# Fitting a minibinder to GMP synthase

The surface this minibinder covers is a patch of helices and loops, where prolines and tryptophans lie among charged side chains. It belongs to glutamine-hydrolyzing GMP synthase from Pseudomonadota.

The target sequence, possibly one domain of the enzyme: MSHAPLLILKTGSTHAHIRDRLGDFDDWIAAGLRAGGATVLATHDAQVDGPPKAPQRFSGVVLTGSHHMVSEREPWSEALVPWLQAAVEAGTPLLGICYGHQLLAHALGGEVAHHPDGVEIGTVTVARHAASEADPLLGDLPEHFPAQAVHWQSVRRLPADAVLLAGSAHEAHHAFRVGERAWGVQFHPEFSDEALRAYLDGLGPALAQEGLDAAQIADALRPTPEAASVLPRFARLALG

The starting binder, with 66 residues and three helices: MRPLSEEELRELIEYFAYLLKKYYGYYGDQEDVDILFERAISSPEKRAFYQRMMLLFVAYVREQHQ

Predicted starting complex, target first:
Amino acid sequence: MSHAPLLILKTGSTHAHIRDRLGDFDDWIAAGLRAGGATVLATHDAQVDGPPKAPQRFSGVVLTGSHHMVSEREPWSEALVPWLQAAVEAGTPLLGICYGHQLLAHALGGEVAHHPDGVEIGTVTVARHAASEADPLLGDLPEHFPAQAVHWQSVRRLPADAVLLAGSAHEAHHAFRVGERAWGVQFHPEFSDEALRAYLDGLGPALAQEGLDAAQIADALRPTPEAASVLPRFARLALG
Amino acid sequence: MRPLSEEELRELIEYFAYLLKKYYGYYGDQEDVDILFERAISSPEKRAFYQRMMLLFVAYVREQHQ
């Protein structure tokens, strides 16, 4: 039976040199969704065309990451707030990744700002909270799993009705759910270790200013198949 | 689309904030409007981008609520 498309809602693009070699955020997300059985995908760029069509037109939605800052409240990003609220109200399956995780929290009354301890970057250990045991997206993942992370901002306060699902040593709010079908994850299930290594190549000077060694972080990167499985798991949930 | 004057751009930003409040319950205060304005006028490229994105939102709201 044919389904309405899964939407990849772009909030940004990766660096041109990465995109040219490895593809963009939406390419990596699409691969993960296809691995979960998705056959009809749509892509919409909010910085080109504004808000997408009504959420009810889609079987589910994945919001990409971005190099923009949610706390700067740029017009294209703020215009997505009412769209996200409508999607949650309609029960549309949502997965916000990184920027999308933060924007979803912001749209639902949470607070996003720079993390007081600076950037979290690298392959990090994510620990599931007890509340995630019954969660249909994350509940079957290991209690601890590696994930690719790169973010300066953080959800400082979750939406009032959010369920906290996971954290790391650096970031307490790595995953949450609102309602039954709206998830946010701060880590990048769509990133390979190669993609994050490519990010590190351009970040050496910036990381040095924070007392971090990009080469050392790059040497410690490893594959993150459990985190990557979030995408096919989400596709199966949205299509089921 | 013609570039708006600075005065017209501020009015557009205020209208953008007003529509968010009126139809979606989302509220930006005057400090938020002031910050958006200062960012918009920080370069010709940012000014054009903000104007375009806000006008796309106005069109979106008209489609959804009119």

Every structure and binding outcome here comes from computation, not experiment. Each design makes one replacement in the baseline, the best binder so far, and is compared with it.

## Asp32Leu

What does leucine do in place of Asp32, in binder helix 2? The starting binder has no reliable placement, so the aspartate's contacts are unknown.

Predicted binding is much stronger, and this design becomes the baseline. Leu32 rests against target Arg73, probably using the hydrocarbon stretch of the arginine as a nonpolar surface.

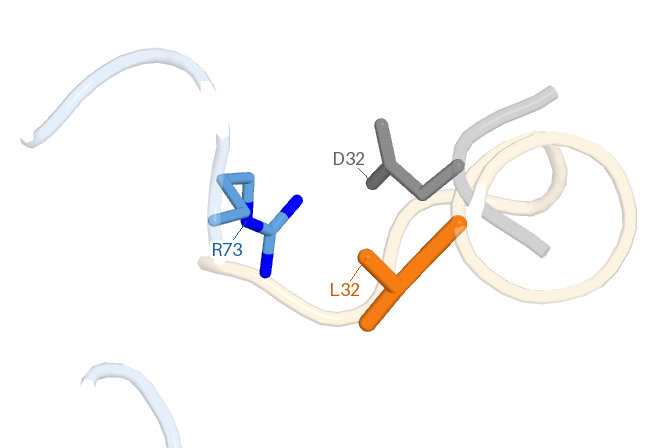
Asp32Leu beside target Arg73, with the old side chain gray, the new one orange and target residues blue. Here and below, any dashes link polar atoms that lie close in one sampled model; the text goes by what most predictions agree on, which may be fewer bonds.

## Phe57Asp

Can aspartate stand in for Phe57, which reaches from binder helix 3 to target Ala79 and Pro82?

The modelled interaction gets far weaker, with no dependable pose. A short, charged side chain likely makes a poor partner for these nonpolar residues.

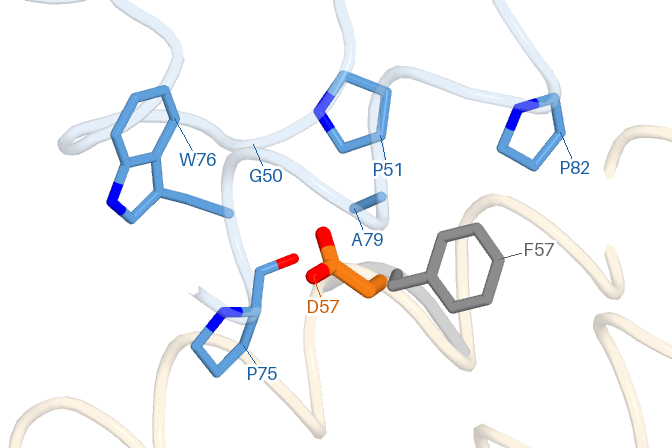
Phe57Asp laid onto the baseline pose, near target Ala79 and Pro82.

## Phe57Val

How does nonpolar valine fare where Phe57 meets target Ala79 and Pro82?

The predicted effect is again strongly negative, and the binder's placement is uncertain. Hydrophobicity alone seems insufficient: the ring's reach and breadth probably matter too.

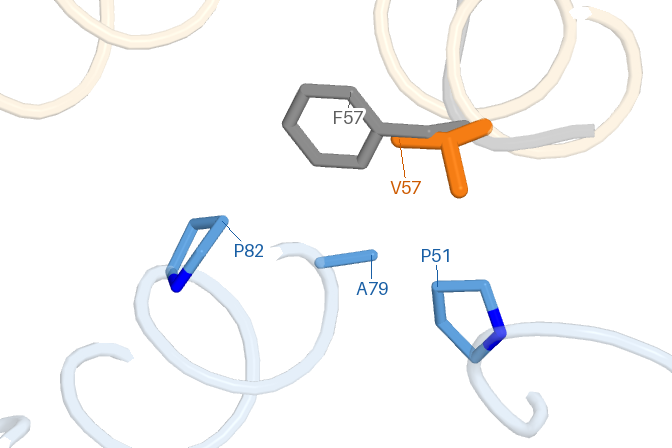
Phe57Val with target Pro51, Ala79 and Pro82.

## Phe16Lys

Phe16, in binder helix 1, lies against target Pro75 and Glu78. What happens with lysine there?

Predicted binding is much weaker. The binder adopts a different pose, in which Lys16 forms a salt bridge with target Glu89. That charge pair apparently cannot make up for the ring's packing.

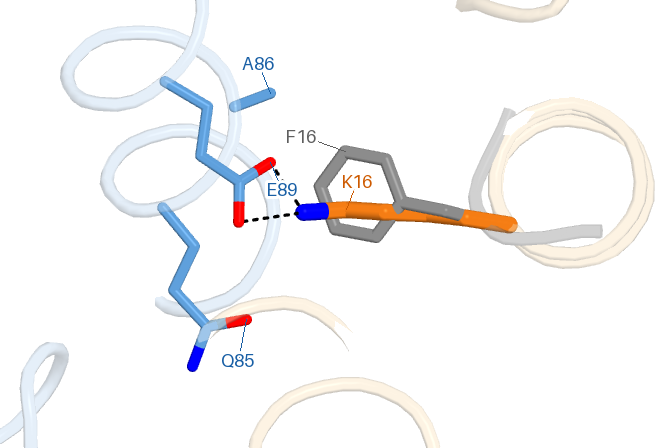
Phe16Lys near target Gln85, Ala86 and Glu89, with the old binder laid onto the new pose.

## Phe16Leu

Could leucine take over Phe16's contacts with target Pro75 and Glu78?

This replacement is predicted to diminish binding sharply, and no trustworthy pose emerges. Alongside the lysine result, it suggests a need for the flat aromatic face, a common partner for proline.

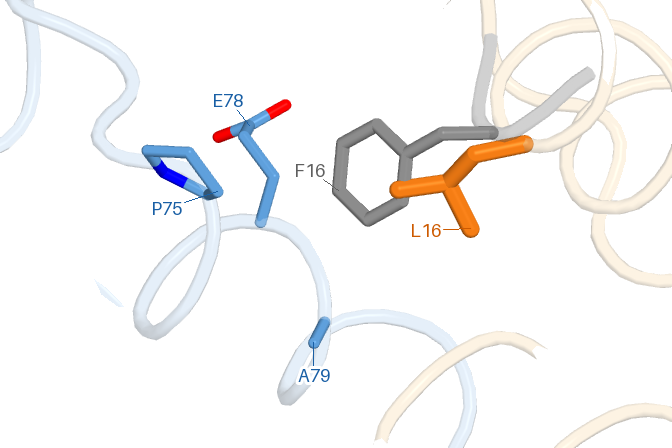
Phe16Leu laid onto the baseline pose, with target Pro75, Glu78 and Ala79.

## Arg52Asn

Arg52, in binder helix 3, hydrogen-bonds to the backbone of target Val48. What changes with asparagine?

The modelled interaction gets much weaker. Asn52 makes no consistent contact, probably because it is too short. Elsewhere, binder Met53 gains contact with target Pro75 as Leu36 loses it, and binder Arg39 and Tyr50 lose their polar links to target Glu74.

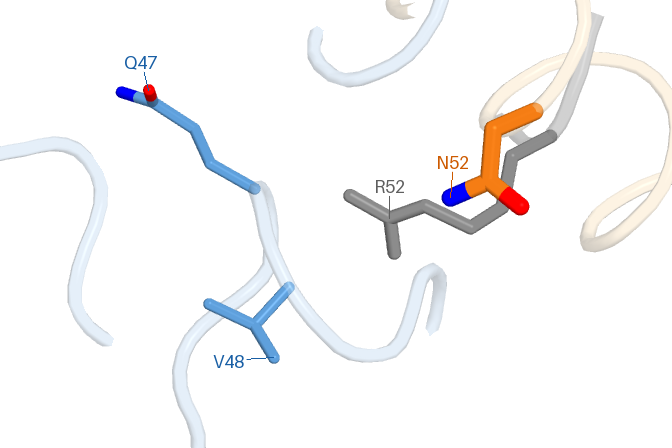
Arg52Asn beside target Gln47 and Val48.

## Leu20Asn

How does asparagine compare with Leu20, which sits in binder helix 1 against target Pro82?

The predicted effect is large and negative, leaving no reliable pose. The two side chains are similar in size, so polarity against the proline ring is the likely problem.

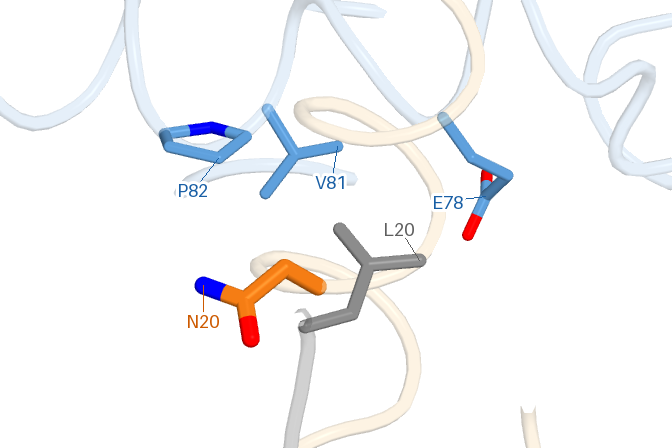
Leu20Asn laid onto the baseline pose, near target Glu78, Val81 and Pro82.

## Arg39Tyr

Arg39, in binder helix 2, leans on target Glu72, hydrogen-bonds to its backbone and forms a salt bridge with target Glu74. What if it becomes tyrosine?

Predicted binding is far weaker, and the binder cannot be placed with confidence. Tyrosine lacks the positive charge that presumably suits this acidic spot.

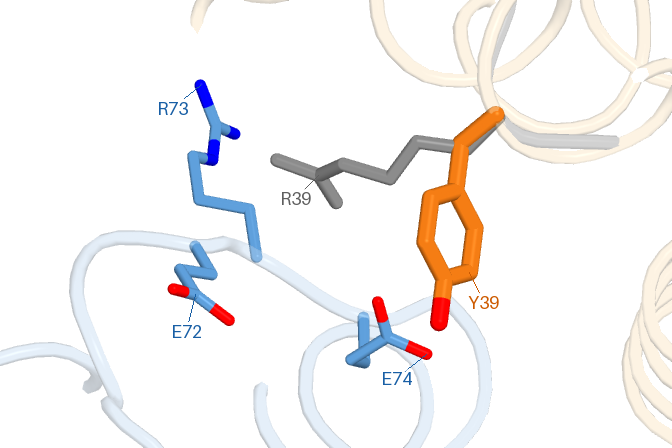
Arg39Tyr laid onto the baseline pose, with target Glu72, Arg73 and Glu74.

## Tyr24Gln

Tyr24, in binder helix 1, also touches target Pro82. Does glutamine suit that position?

The change is predicted to diminish binding greatly, with no settled pose. A flexible amide probably covers the proline less well than an aromatic ring.

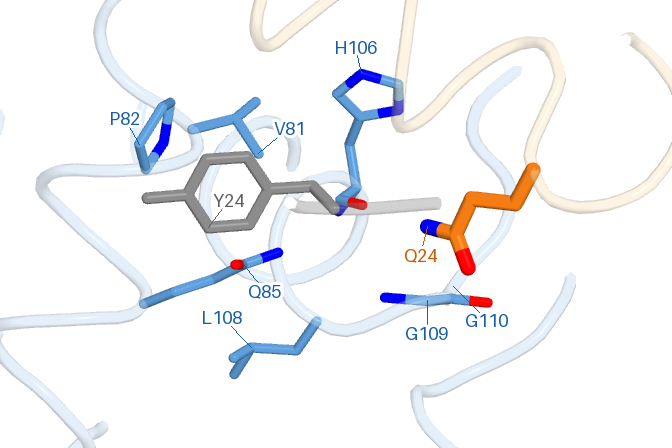
Tyr24Gln laid onto the baseline pose, near target Val81, Pro82, Gln85 and His106.

## Tyr50Trp

Tyr50, in binder helix 3, hydrogen-bonds to target Glu74 and lies against both it and Pro75. What does tryptophan's larger ring do?

The modelled interaction gets much weaker, although Trp50 keeps those contacts. Its bulk may disturb the wider fit: binder Phe16 leaves target Glu78, binder Leu56 leaves target Gly50, and binder Arg39 loses its salt bridge.

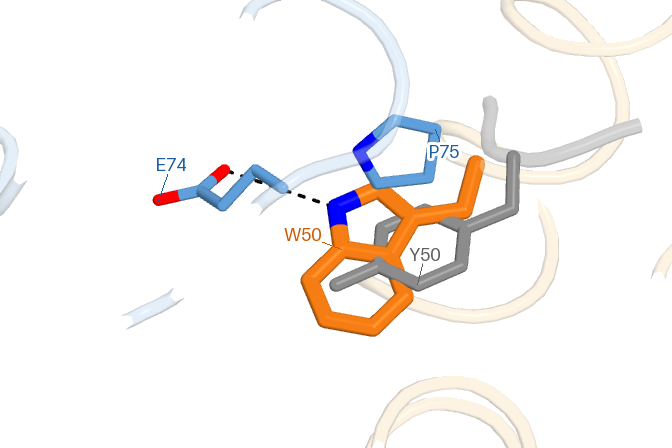
Tyr50Trp with target Glu74 and Pro75.

## Arg52Trp

Can tryptophan serve where binder Arg52 bonds to the backbone of target Val48?

The predicted effect is strongly negative, and no convincing pose remains. Together with asparagine, this suggests that the position needs a long, flexible hydrogen-bond donor, which size alone does not supply.

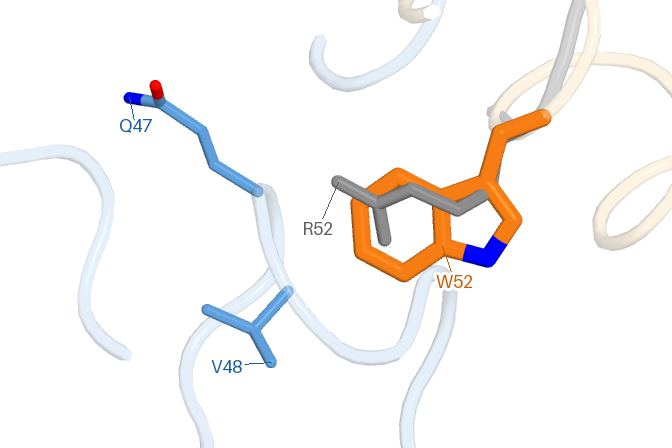
Arg52Trp laid onto the baseline pose, beside target Gln47 and Val48.

## Leu32Gly

What follows when binder Leu32, resting on target Arg73, becomes glycine?

Predicted binding is much weaker, and Gly32 has no stable contact. Leucine's advantage over aspartate therefore seems to go beyond removing a charge, to packing and perhaps helix stability.

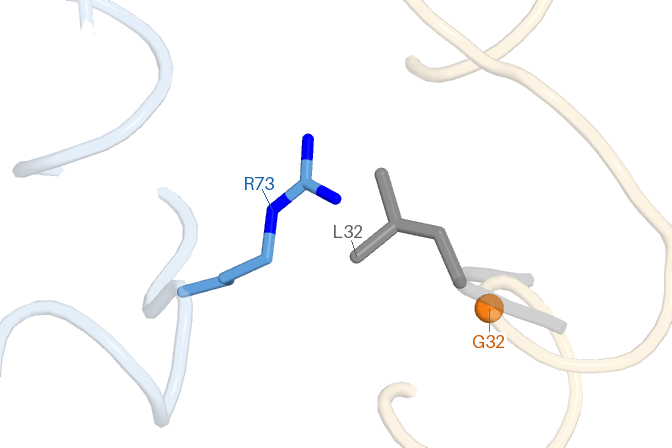
Leu32Gly beside target Arg73.

## Leu36Phe

Leu36, in binder helix 2, contacts target Pro75. How does phenylalanine compare?

Predicted binding is about the same, so the baseline keeps leucine. Phe36 reaches target Arg73 as well as Pro75, but binder Phe16 and Arg39 lose packing against target Glu78 and Glu72, respectively. The changes may cancel out.

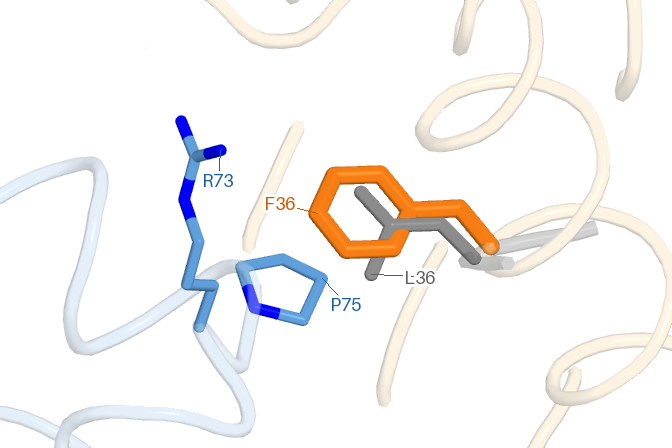
Leu36Phe with target Arg73 and Pro75.

## Asp29Tyr

Asp29, in a binder loop, only grazes target Arg73. What does tyrosine do here?

The modelled interaction gets far weaker. Tyr29 finds no lasting partner, binder Phe16 leaves target Glu78, and binder Arg39 and Tyr50 lose their polar links to target Glu74. The aspartate's slight contact does not explain so large an effect.

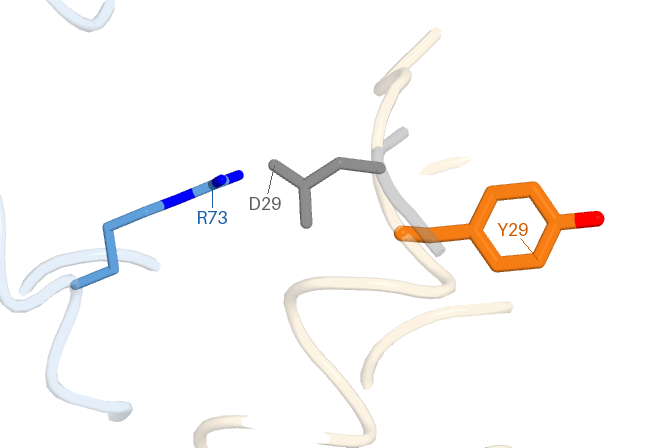
Asp29Tyr near target Arg73.

## Met53Ser

Met53, in binder helix 3, touches target Gln47 and Trp76. What happens with the smaller serine?

The predicted effect is positive, and Ser53 joins the baseline. It sits against target Pro75 and Trp76, perhaps letting the helix settle closer. The gain comes even though binder Arg39 and Tyr50 lose their polar links to target Glu74, and binder Tyr60 leaves target Trp83.

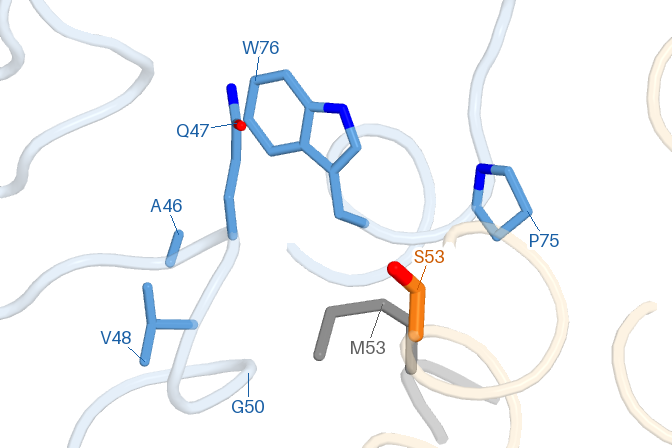
Met53Ser with target Gln47, Pro75 and Trp76.

## Gly28Ile

Gly28, in a binder loop, has no regular partner on the target. Does isoleucine make a difference?

This replacement is predicted to boost binding and is carried forward. Ile28 lies against target Glu78, likely adding buried surface and perhaps steadying the loop. Binder Phe16 also reaches target Ala79, binder Phe49 meets target His68, and binder Lys46 forms a salt bridge with target Glu74.

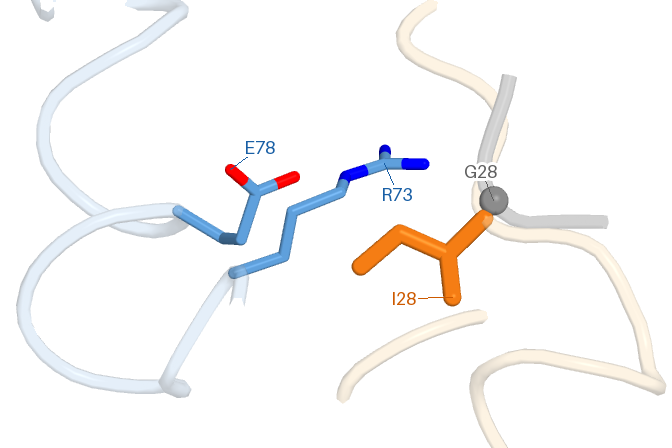
Gly28Ile near target Arg73 and Glu78.

## Tyr60Trp

Tyr60, in binder helix 3, rests on target Pro51. What comes of using tryptophan?

The predicted effect is neutral, and tyrosine stays. Trp60 keeps that contact and hydrogen-bonds to the backbone of target Pro52. Binder Tyr27 gains a backbone hydrogen bond with target Arg73, while binder Phe49 leaves target His68. Either ring seems adequate here.

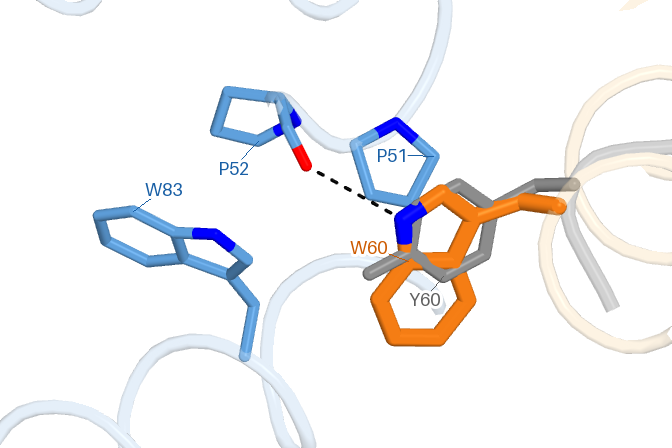
Tyr60Trp with target Pro51, Pro52 and Trp83.

## Leu56Asn

Leu56, in binder helix 3, lies along target Asp49 and Gly50. How does asparagine fare?

Predicted binding is essentially unchanged, so the baseline stands. Asn56 hydrogen-bonds to the backbone of target Val48, while binder Arg52 loses its bonds to the target backbone at Gln47 and Val48, and binder Ile28 leaves target Glu78. One donor may simply be substituting for another.

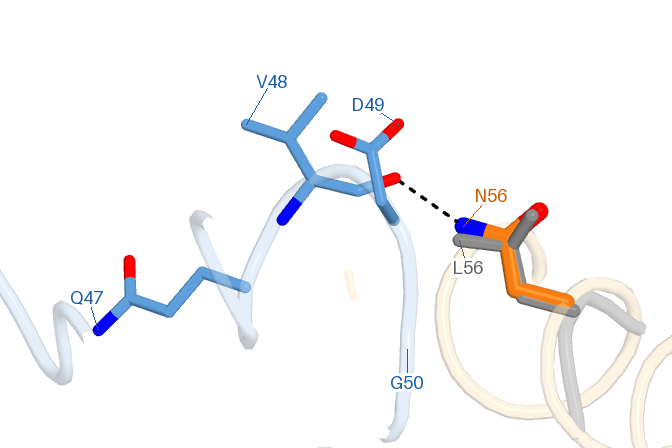
Leu56Asn beside target Gln47, Val48, Asp49 and Gly50.

## Asp32Leu, Met53Ser and Gly28Ile together

The best design overall carries these three replacements. Its interface is confidently modelled, and predicted binding is far stronger than at the start.

Its sequence: MRPLSEEELRELIEYFAYLLKKYYGYYIDQELVDILFERAISSPEKRAFYQRSMLLFVAYVREQHQ

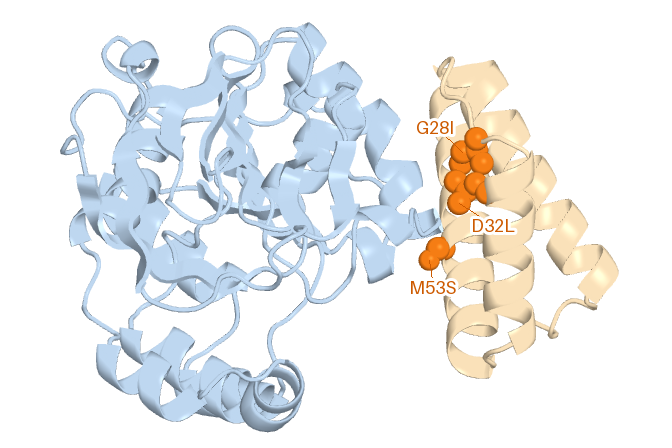
The final complex, with the target pale blue, the binder pale orange and the side chains that differ from the start as orange spheres.

## What this target wants from a binder

The predictions favor nonpolar cover for the target helix bearing Pro75, Ala79 and Pro82. On the binder, that means aromatic rings at 16, 24 and 57, leucine at 20, and leucine or phenylalanine at 36. Charged target residues offer packing surfaces too: binder Leu32 suits target Arg73, and binder Ile28 suits target Glu78.

Around this core, the models favor binder Arg39 beside target Glu72, binder Tyr50 at target Glu74, and binder Arg52 reaching the target backbone at Gln47 and Val48. Binder Tyr26 hydrogen-bonds to target Arg73, Glu78 and His106 in the final model, though no replacement tests it. Small serine is preferred to methionine at binder position 53, while 56 tolerates asparagine and 60 tryptophan.

The predictions argue against removing the binder's core rings, making position 20 polar, putting aspartate or glycine at 32, or giving up either arginine. They also disfavor tryptophan at 50 and tyrosine at 29, where a local replacement costs contacts elsewhere in the interface.